The target is a PemK/MazF family toxin from a type II toxin-antitoxin system of Paenibacillus: MTRSIGTRYCRGDIWVAKFSYYEDPTQYKMRPVIIISNDMLNESDDVIILAPITSARPRNDYDVVIDYWEDAGLDRASCIRVSKLTSFHKTFLKVKIGTLQSTDLESVLRVASSMFV

The starting binder is a nanobody: QVQLQESGGGLVQPGGSLRLSCAASGSINNNYLVGWYRQAPGKQREPVAISYSPDDAFYAEPVKGRFTISRDNAQNKVYLQMNSLKPEDTAVYYCWLERKSSPNSSWGQGTQVTVSS

This is the structural model for those sequences.
């Protein structure tokens, strides 16, 4: 296994990020996010593509329920709002709390791909 | 502007405990994220624990369940209780502060923690 120089940002990793409110972008909160961009992009750029995680119930077909949320490091049943993809500067990712299990990641990537076809 | 000074580091055997303290020269209130980072030899500085508020904290995966961050806003102090220490926890530990509305950070000088038999 090759160790990267510096902090690694890998697809499927769950971080707590400093996230602004949509209704007031001067207000911030800490919320979990999932890195969706691939490892090559993450290593080559200061910006990461990610989606927010919420404990609210899914609201549409682009919200992915996390089957193995506890194994992923989350404190409660959660879903990923895939349609809310956001590019974020790495400095807003504050602490890694876990990693999505492979079957959940496959579901996220399938839904993310479907948004563009 | 805000100056930070860590104390409480030292040499401890595996399985032992240490309590780190950080004194801030200015008010640390609900407008600040406060936390601890660490840097092991040959590695980049990484987040360990971040307090969003007195009741809300986030922990890096390797320390979850073993470390506890706390803050005393009245005395402008931040603490890190480190239990069940492992050789992998050997690092310089830095107190860290960031205004919630700004990406600018303040850092302490660091305190060495060495976990060795």
């Amino acid at each position: 296994m090759t160790r990267s120089i510096g902090t690694r940002y890998c697809r499927g990793d769950i971080w707590v990020a400093k996230f602004s409110y949509y209704e007031d972008p001067t207000q911030y909160k800490m919320r979990p996010v999932i890195i969706i961009s691939n490892d090559m992009l993450n290593e080559s750029d200061d910006v990461i593509i990610l989606a927010p995680i919420t404990s609210a119930r899914p609201r549409n077909d682009y919200d992915v329920v996390i089957d193995y949320w506890e194994d992923a490091g989350l404190d409660r049943a959660s879903c990923i709002r895939v349609s809310k993809l956001t590019s974020f500067h790495k400095t807003f990712l504050k602490v890694k709390i876990g990693t999505l299990q492979s079957t959940d990641l496959e579901s996220v990537l399938r839904v993310a791909s479907s948004m563009f076809v | 502007q805000v100056q930070l000074q860590e104390s409480g580091g030292g040499l401890v055997q595996p399985g032992g405990s240490l309590r780190l303290s950080c004194a801030a020269s200015g008010s640390i209130n609900n407008n600040y994220l406060v936390g601890w980072y660490r840097q092991a030899p040959g590695k980049q500085r990484e987040p360990v624990a971040i307090s969003y508020s007195p009741d809300d904290a986030f922990y890096a995966e390797p320390v979850k369940g073993r470390f506890t961050i706390s803050r005393d806003n009245a005395q402008n102090k931040v603490y890190l209780q480190m239990n069940s220490l492992k050789p992998e926890d050997t690092a310089v530990y830095y107190c860290w502060l960031e205004r919630k509305s700004s990406p600018n950070s303040s850092w302490g000088q660091g305190t060495q923690v060495t976990v060795s038999s």

The site is mostly strands, where the target's nonpolar V16, M30 and V95 lie among its lysines K18, K94 and K96. Numbering runs sequentially along each chain and follows no antibody scheme. All structures and binding outcomes here are computed, and none is measured. Each trial changes the incumbent, the best binder so far.

Q: Trial 1 makes I50S in CDR2 and S101M in CDR3. I50 rests against target K94, and S101 grazes target Y28. How does the pair fare?

A: It is predicted to bind far worse, so the starting design remains the incumbent. The variant cannot be placed reliably on the target. Serine may give up useful nonpolar packing, though either change could be responsible.

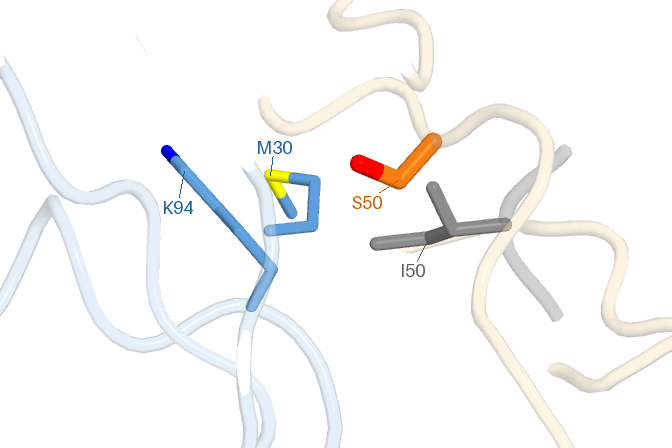
I50S near target M30 and K94, with the old side chain gray, the new one orange and target residues blue. Only one of the repeated predictions is pictured each time, with dashes for its possible hydrogen bonds; only those that persist from model to model count as bonds in the text.

Q: Trial 2 makes I50D alone, swapping the isoleucine against target K94 for an acid. What happens?

A: Predicted affinity falls sharply, and no dependable pose emerges. An acid can pair with a lysine's tip, but much of that side chain is hydrocarbon. Position 50 probably needs to supply nonpolar surface, and burying a charge there would be costly.

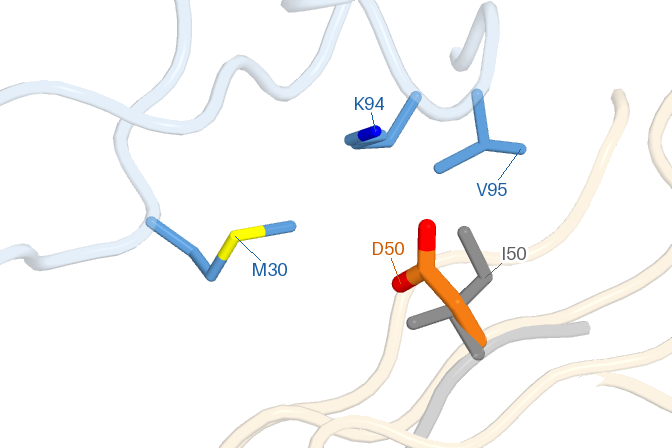
I50D overlaid on the incumbent's pose, with target M30, K94 and V95.

Q: Trial 3 makes F58Y in CDR2, adding a hydroxyl to the ring that lies on target V16 and M30. What is the effect?

A: The change is predicted to impair binding severely. With the pose uncertain, one inference is that this nonpolar patch offers the hydroxyl neither room nor a hydrogen-bond partner.

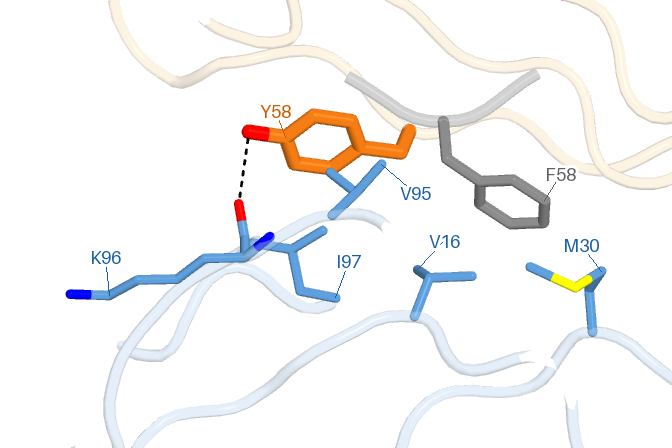
F58Y with target V16, M30, V95, K96 and I97.

Q: Trial 4 makes K100Y in CDR3, where the backbone of K100 hydrogen-bonds to target K18. How does tyrosine compare?

A: It is far inferior by the score, and its contacts cannot be assigned. Even a backbone bond depends on loop shape, which a bulky ring may disturb.

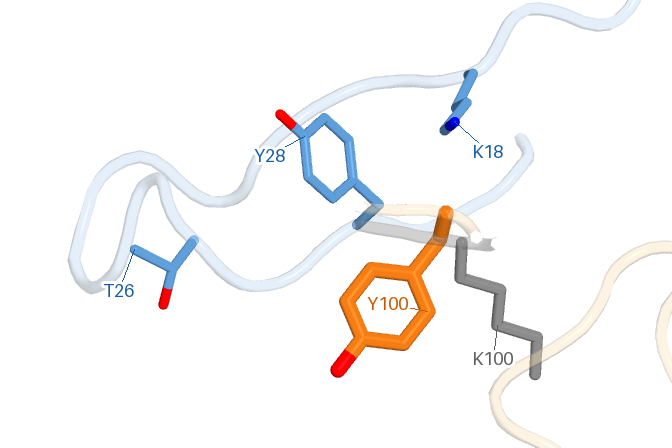
K100Y overlaid on the incumbent's pose, with target K18, T26 and Y28.

Q: Trial 5 combines F58L with S102A in CDR3. F58 covers target V16 and M30, while the S102 backbone bonds to target K18. What follows?

A: The variant is predicted to bind much worse and has no settled placement. Leucine may cover the patch less well than a flat ring, or the serine hydroxyl may support CDR3. This trial cannot separate the two.

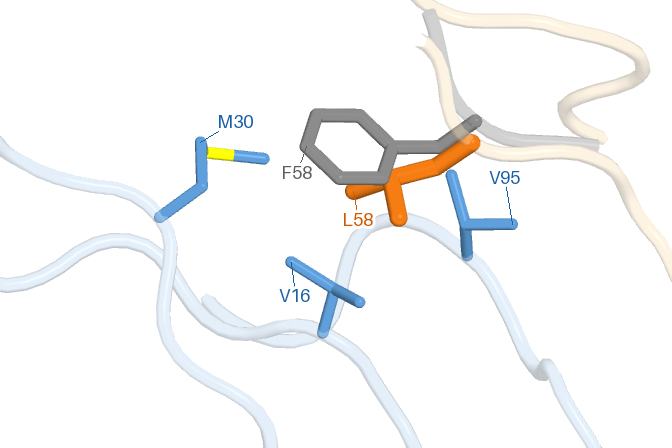
F58L with target V16, M30 and V95.

Q: Trial 6 makes L33F in CDR1, enlarging a side chain that touches target M30. Which way does the prediction go?

A: Predicted affinity falls, and the pose becomes unreliable. Aromatic rings often pair well with methionine, but the binder's Y52 and F58 already touch this one, so another ring may crowd it.

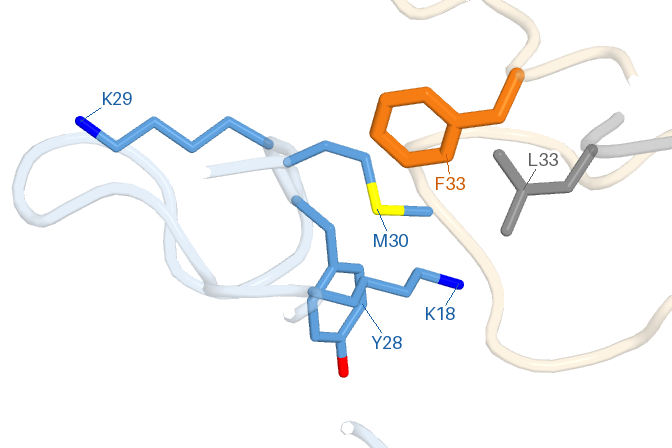
L33F with target K18, Y28, K29 and M30.

Q: Trial 7 joins L33T to Y52V in CDR2. Both old residues touch target M30, and Y52 also meets target K29 and hydrogen-bonds to the backbone of target Y28. How do the smaller side chains do?

A: They are predicted to impair binding, and no trustworthy contacts emerge. Threonine adds polarity beside the methionine, and valine cannot make the tyrosine's hydrogen bond. Either could matter.

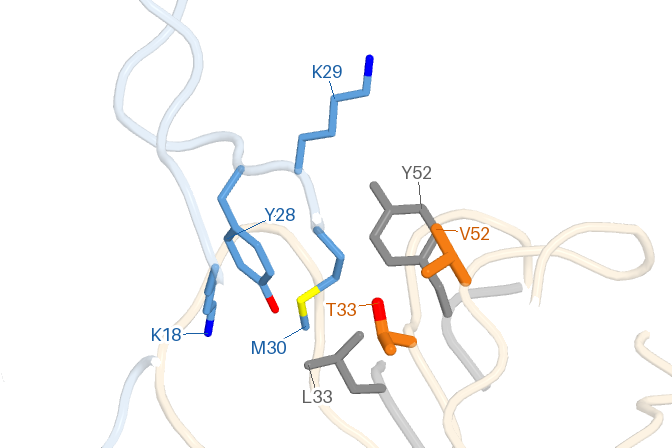
Y52V and L33T with target K18, Y28, K29 and M30.

Q: Trial 8 makes I50W and Y52I, adding a ring beside target K94 and removing the one along target Y28, K29 and M30. What results?

A: The design is far inferior by the score, with no clear pose. Tryptophan may overfill the space at position 50, although isoleucine at 52 could also contribute.

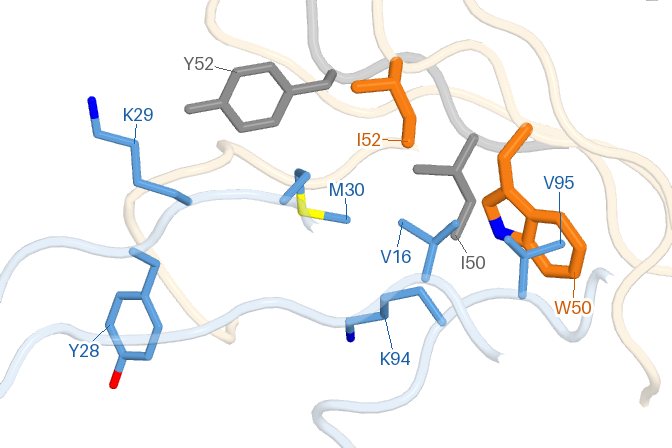
Y52I and I50W with target V16, Y28, K29, M30, K94 and V95.

Q: Trial 9 pairs N31K in CDR1 with Y52D. N31 has no lasting target contact, while Y52 lies along target Y28, K29 and M30. What do the new charges do?

A: Predicted affinity is about unchanged, and the starting design stays the incumbent. The binder's K31 makes no stable contact, and its D52 keeps only the packing on target M30. The tyrosine thus appears replaceable, at least in this combination.

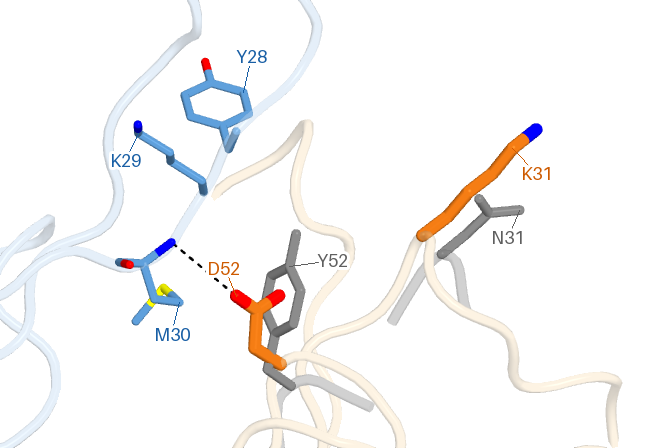
Y52D and N31K with target Y28, K29 and M30.

Q: Trial 10 makes S102Y, at a serine whose backbone bonds to target K18. How does it fare?

A: It is predicted to bind far worse, and its position on the target is unresolved. The large ring plausibly interferes with the way CDR3 presents its backbone to that lysine.

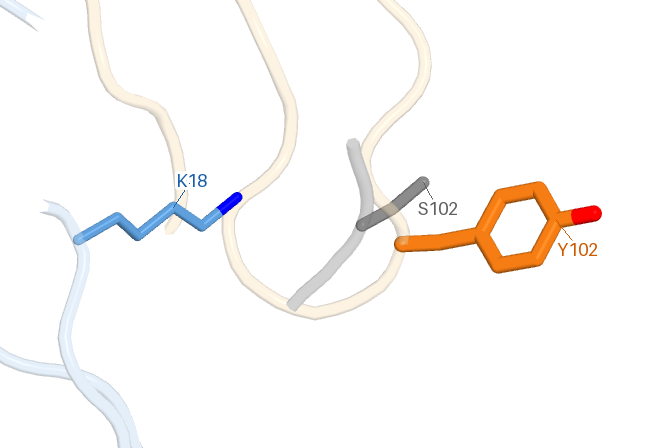
S102Y overlaid on the incumbent's pose, with target K18.

Q: Trial 11 pairs Y52D with A57S, both in CDR2. Y52 meets target Y28, K29 and M30, whereas A57 has no regular contact. What is the outcome?

A: The variant is predicted to bind better and becomes the incumbent, carrying both changes forward. D52 touches target M30 and hydrogen-bonds to its backbone, while S57 makes no lasting contact. A short carboxylate may suit this exposed stretch of strand. However, Y52D brings neither that bond nor a gain in trial 9, so the accompanying change seems to matter and neither earns sole credit.

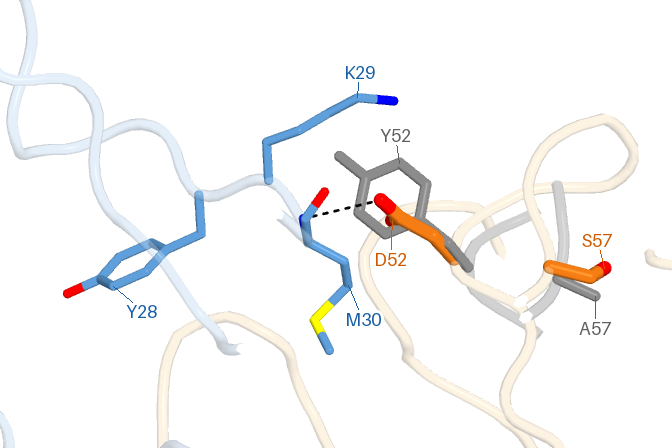
Y52D and A57S with target Y28, K29 and M30.

Q: Trial 12 makes N31I and L33V in CDR1. In the incumbent, N31 has no stable contact and L33 leans on target K18 and M30. What happens?

A: Predicted affinity rises, and both changes join the incumbent. V33 keeps only the contact with target M30, I31 gains no steady partner, and framework Q44 loses its contact with target I5. These contacts do not explain the gain. Compact, nonpolar valine may fit better beside the methionine, but its effect is not isolated.

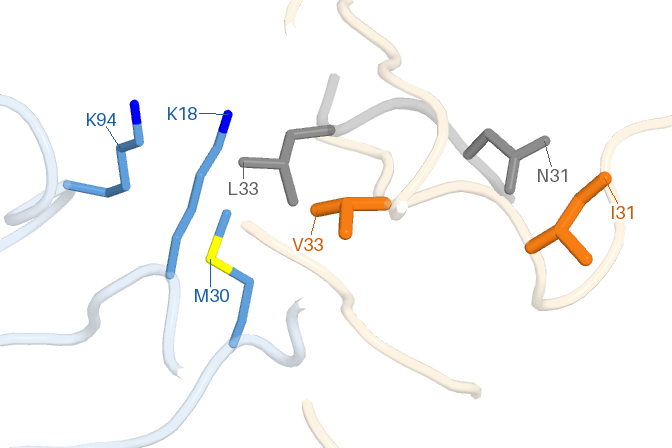
L33V and N31I with target K18, M30 and K94.

Q: Trial 13 makes D56L in CDR2. In the incumbent, D56 forms salt bridges with target R31 and R76. How does leucine compare?

A: It is superior by the score and is carried forward. The salt bridges vanish and L56 only brushes target K29 and M30, but the binder's K100 and S101 now settle against target Y28. Perhaps the bridges scarcely repay the cost of shedding water, and releasing them lets CDR3 sit closer.

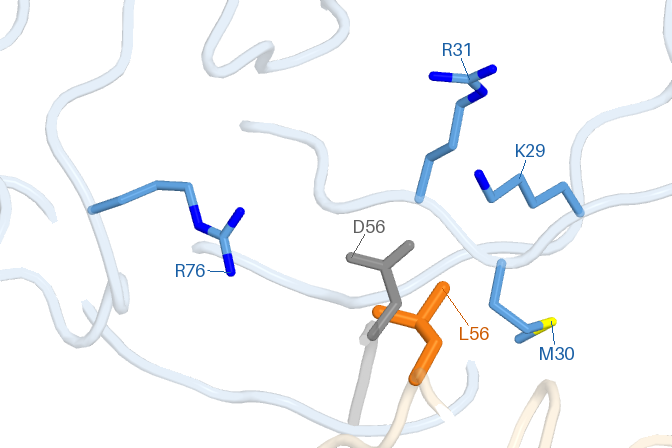
D56L with target K29, M30, R31 and R76.

Q: Trial 14 combines F58L with S102D. F58 still lies on target V16 and M30, and the S102 backbone still bonds to target K18. What is the effect?

A: The pair is predicted to impair binding greatly and is dropped. No reliable pose is found. As in trial 5, losing the ring is a plausible cause, but a change at 102 again confounds it.

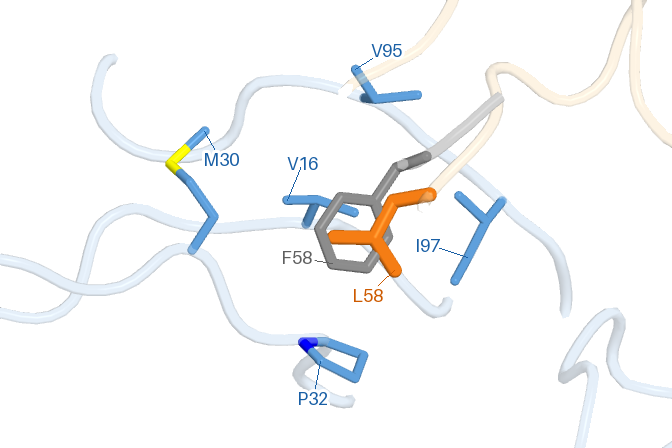
F58L with target V16, M30, P32, V95 and I97.

Q: Trial 15 makes Y59K in CDR2 along with K100V. Y59 skims target V95, K96 and I97, while K100 touches target Y28 and bonds through its backbone to target K18. What follows?

A: Predicted affinity falls steeply, leaving the incumbent in place and the new contacts uncertain. A lysine at 59 may be repelled by target K96, or short, branched valine may distort CDR3 and fail to reach the target's tyrosine.

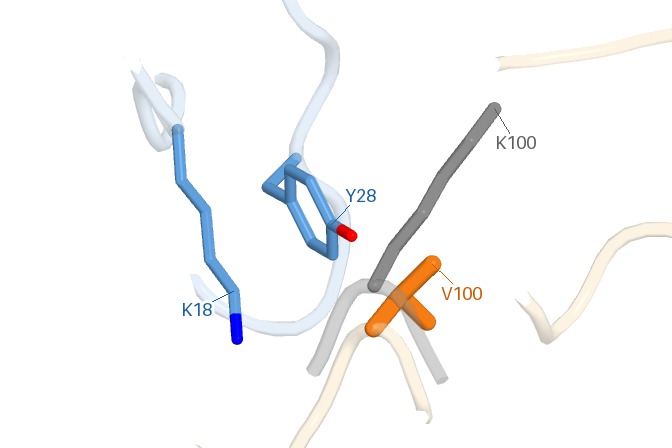
K100V with target K18 and Y28.

Q: Trial 16 makes S101D and S102D. S101 rests on target Y28, and the S102 backbone bonds to target K18. How do two acids fare here?

A: The variant is predicted to bind worse, so the incumbent stands. D102 keeps the backbone bond, but D101 only grazes target K18 and Y28. Neither acid forms a salt bridge, so the loop probably loses packing with little in return.

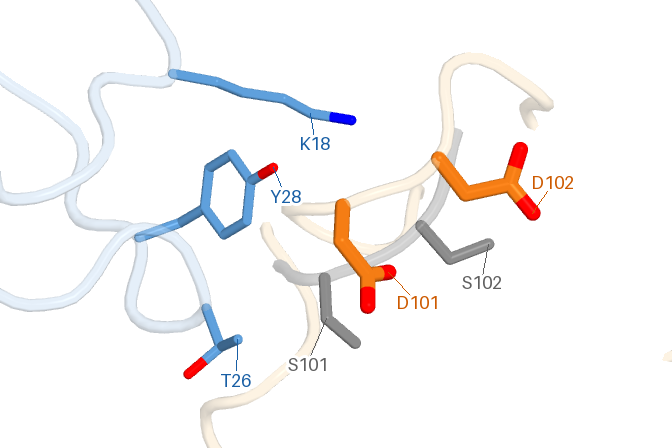
S101D and S102D with target K18, T26 and Y28.

The best design overall comes from trial 13 and carries N31I, L33V, Y52D, D56L and A57S: QVQLQESGGGLVQPGGSLRLSCAASGSINNIYVVGWYRQAPGKQREPVAISDSPDLSFYAEPVKGRFTISRDNAQNKVYLQMNSLKPEDTAVYYCWLERKSSPNSSWGQGTQVTVSS

It is predicted to bind far better than the starting nanobody, with moderate confidence in the modelled interface.

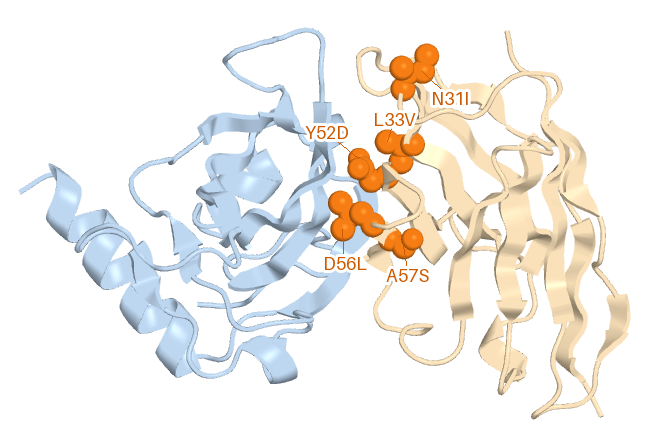
The whole final complex, with the target pale blue, the binder pale orange and side chains that differ from the start as orange spheres.

Against this target, the predictions favor closely fitted nonpolar side chains: phenylalanine at binder position 58 over target V16 and M30, isoleucine at 50 against target V95, and a compact residue such as valine at 33 beside target M30. Aspartate at 52 can bond to that methionine's backbone, and leucine is favored over aspartate at 56 despite the lost salt bridges.

They also favor keeping the binder's R99, K100 and S102 backbones around target K18, with K100 and S101 against target Y28. Salt bridges complete the modelled interface, although no trial tests them: binder E98 with target K18 and K94, binder E61 with target K96, and binder K64 with target D75.

On the evidence of single changes, the binder should avoid aspartate at 50, tyrosine at 58, 100 or 102, and phenylalanine at 33. Paired changes argue less directly against serine or tryptophan at 50, leucine at 58, lysine at 59 with valine at 100, and acids at 101 and 102.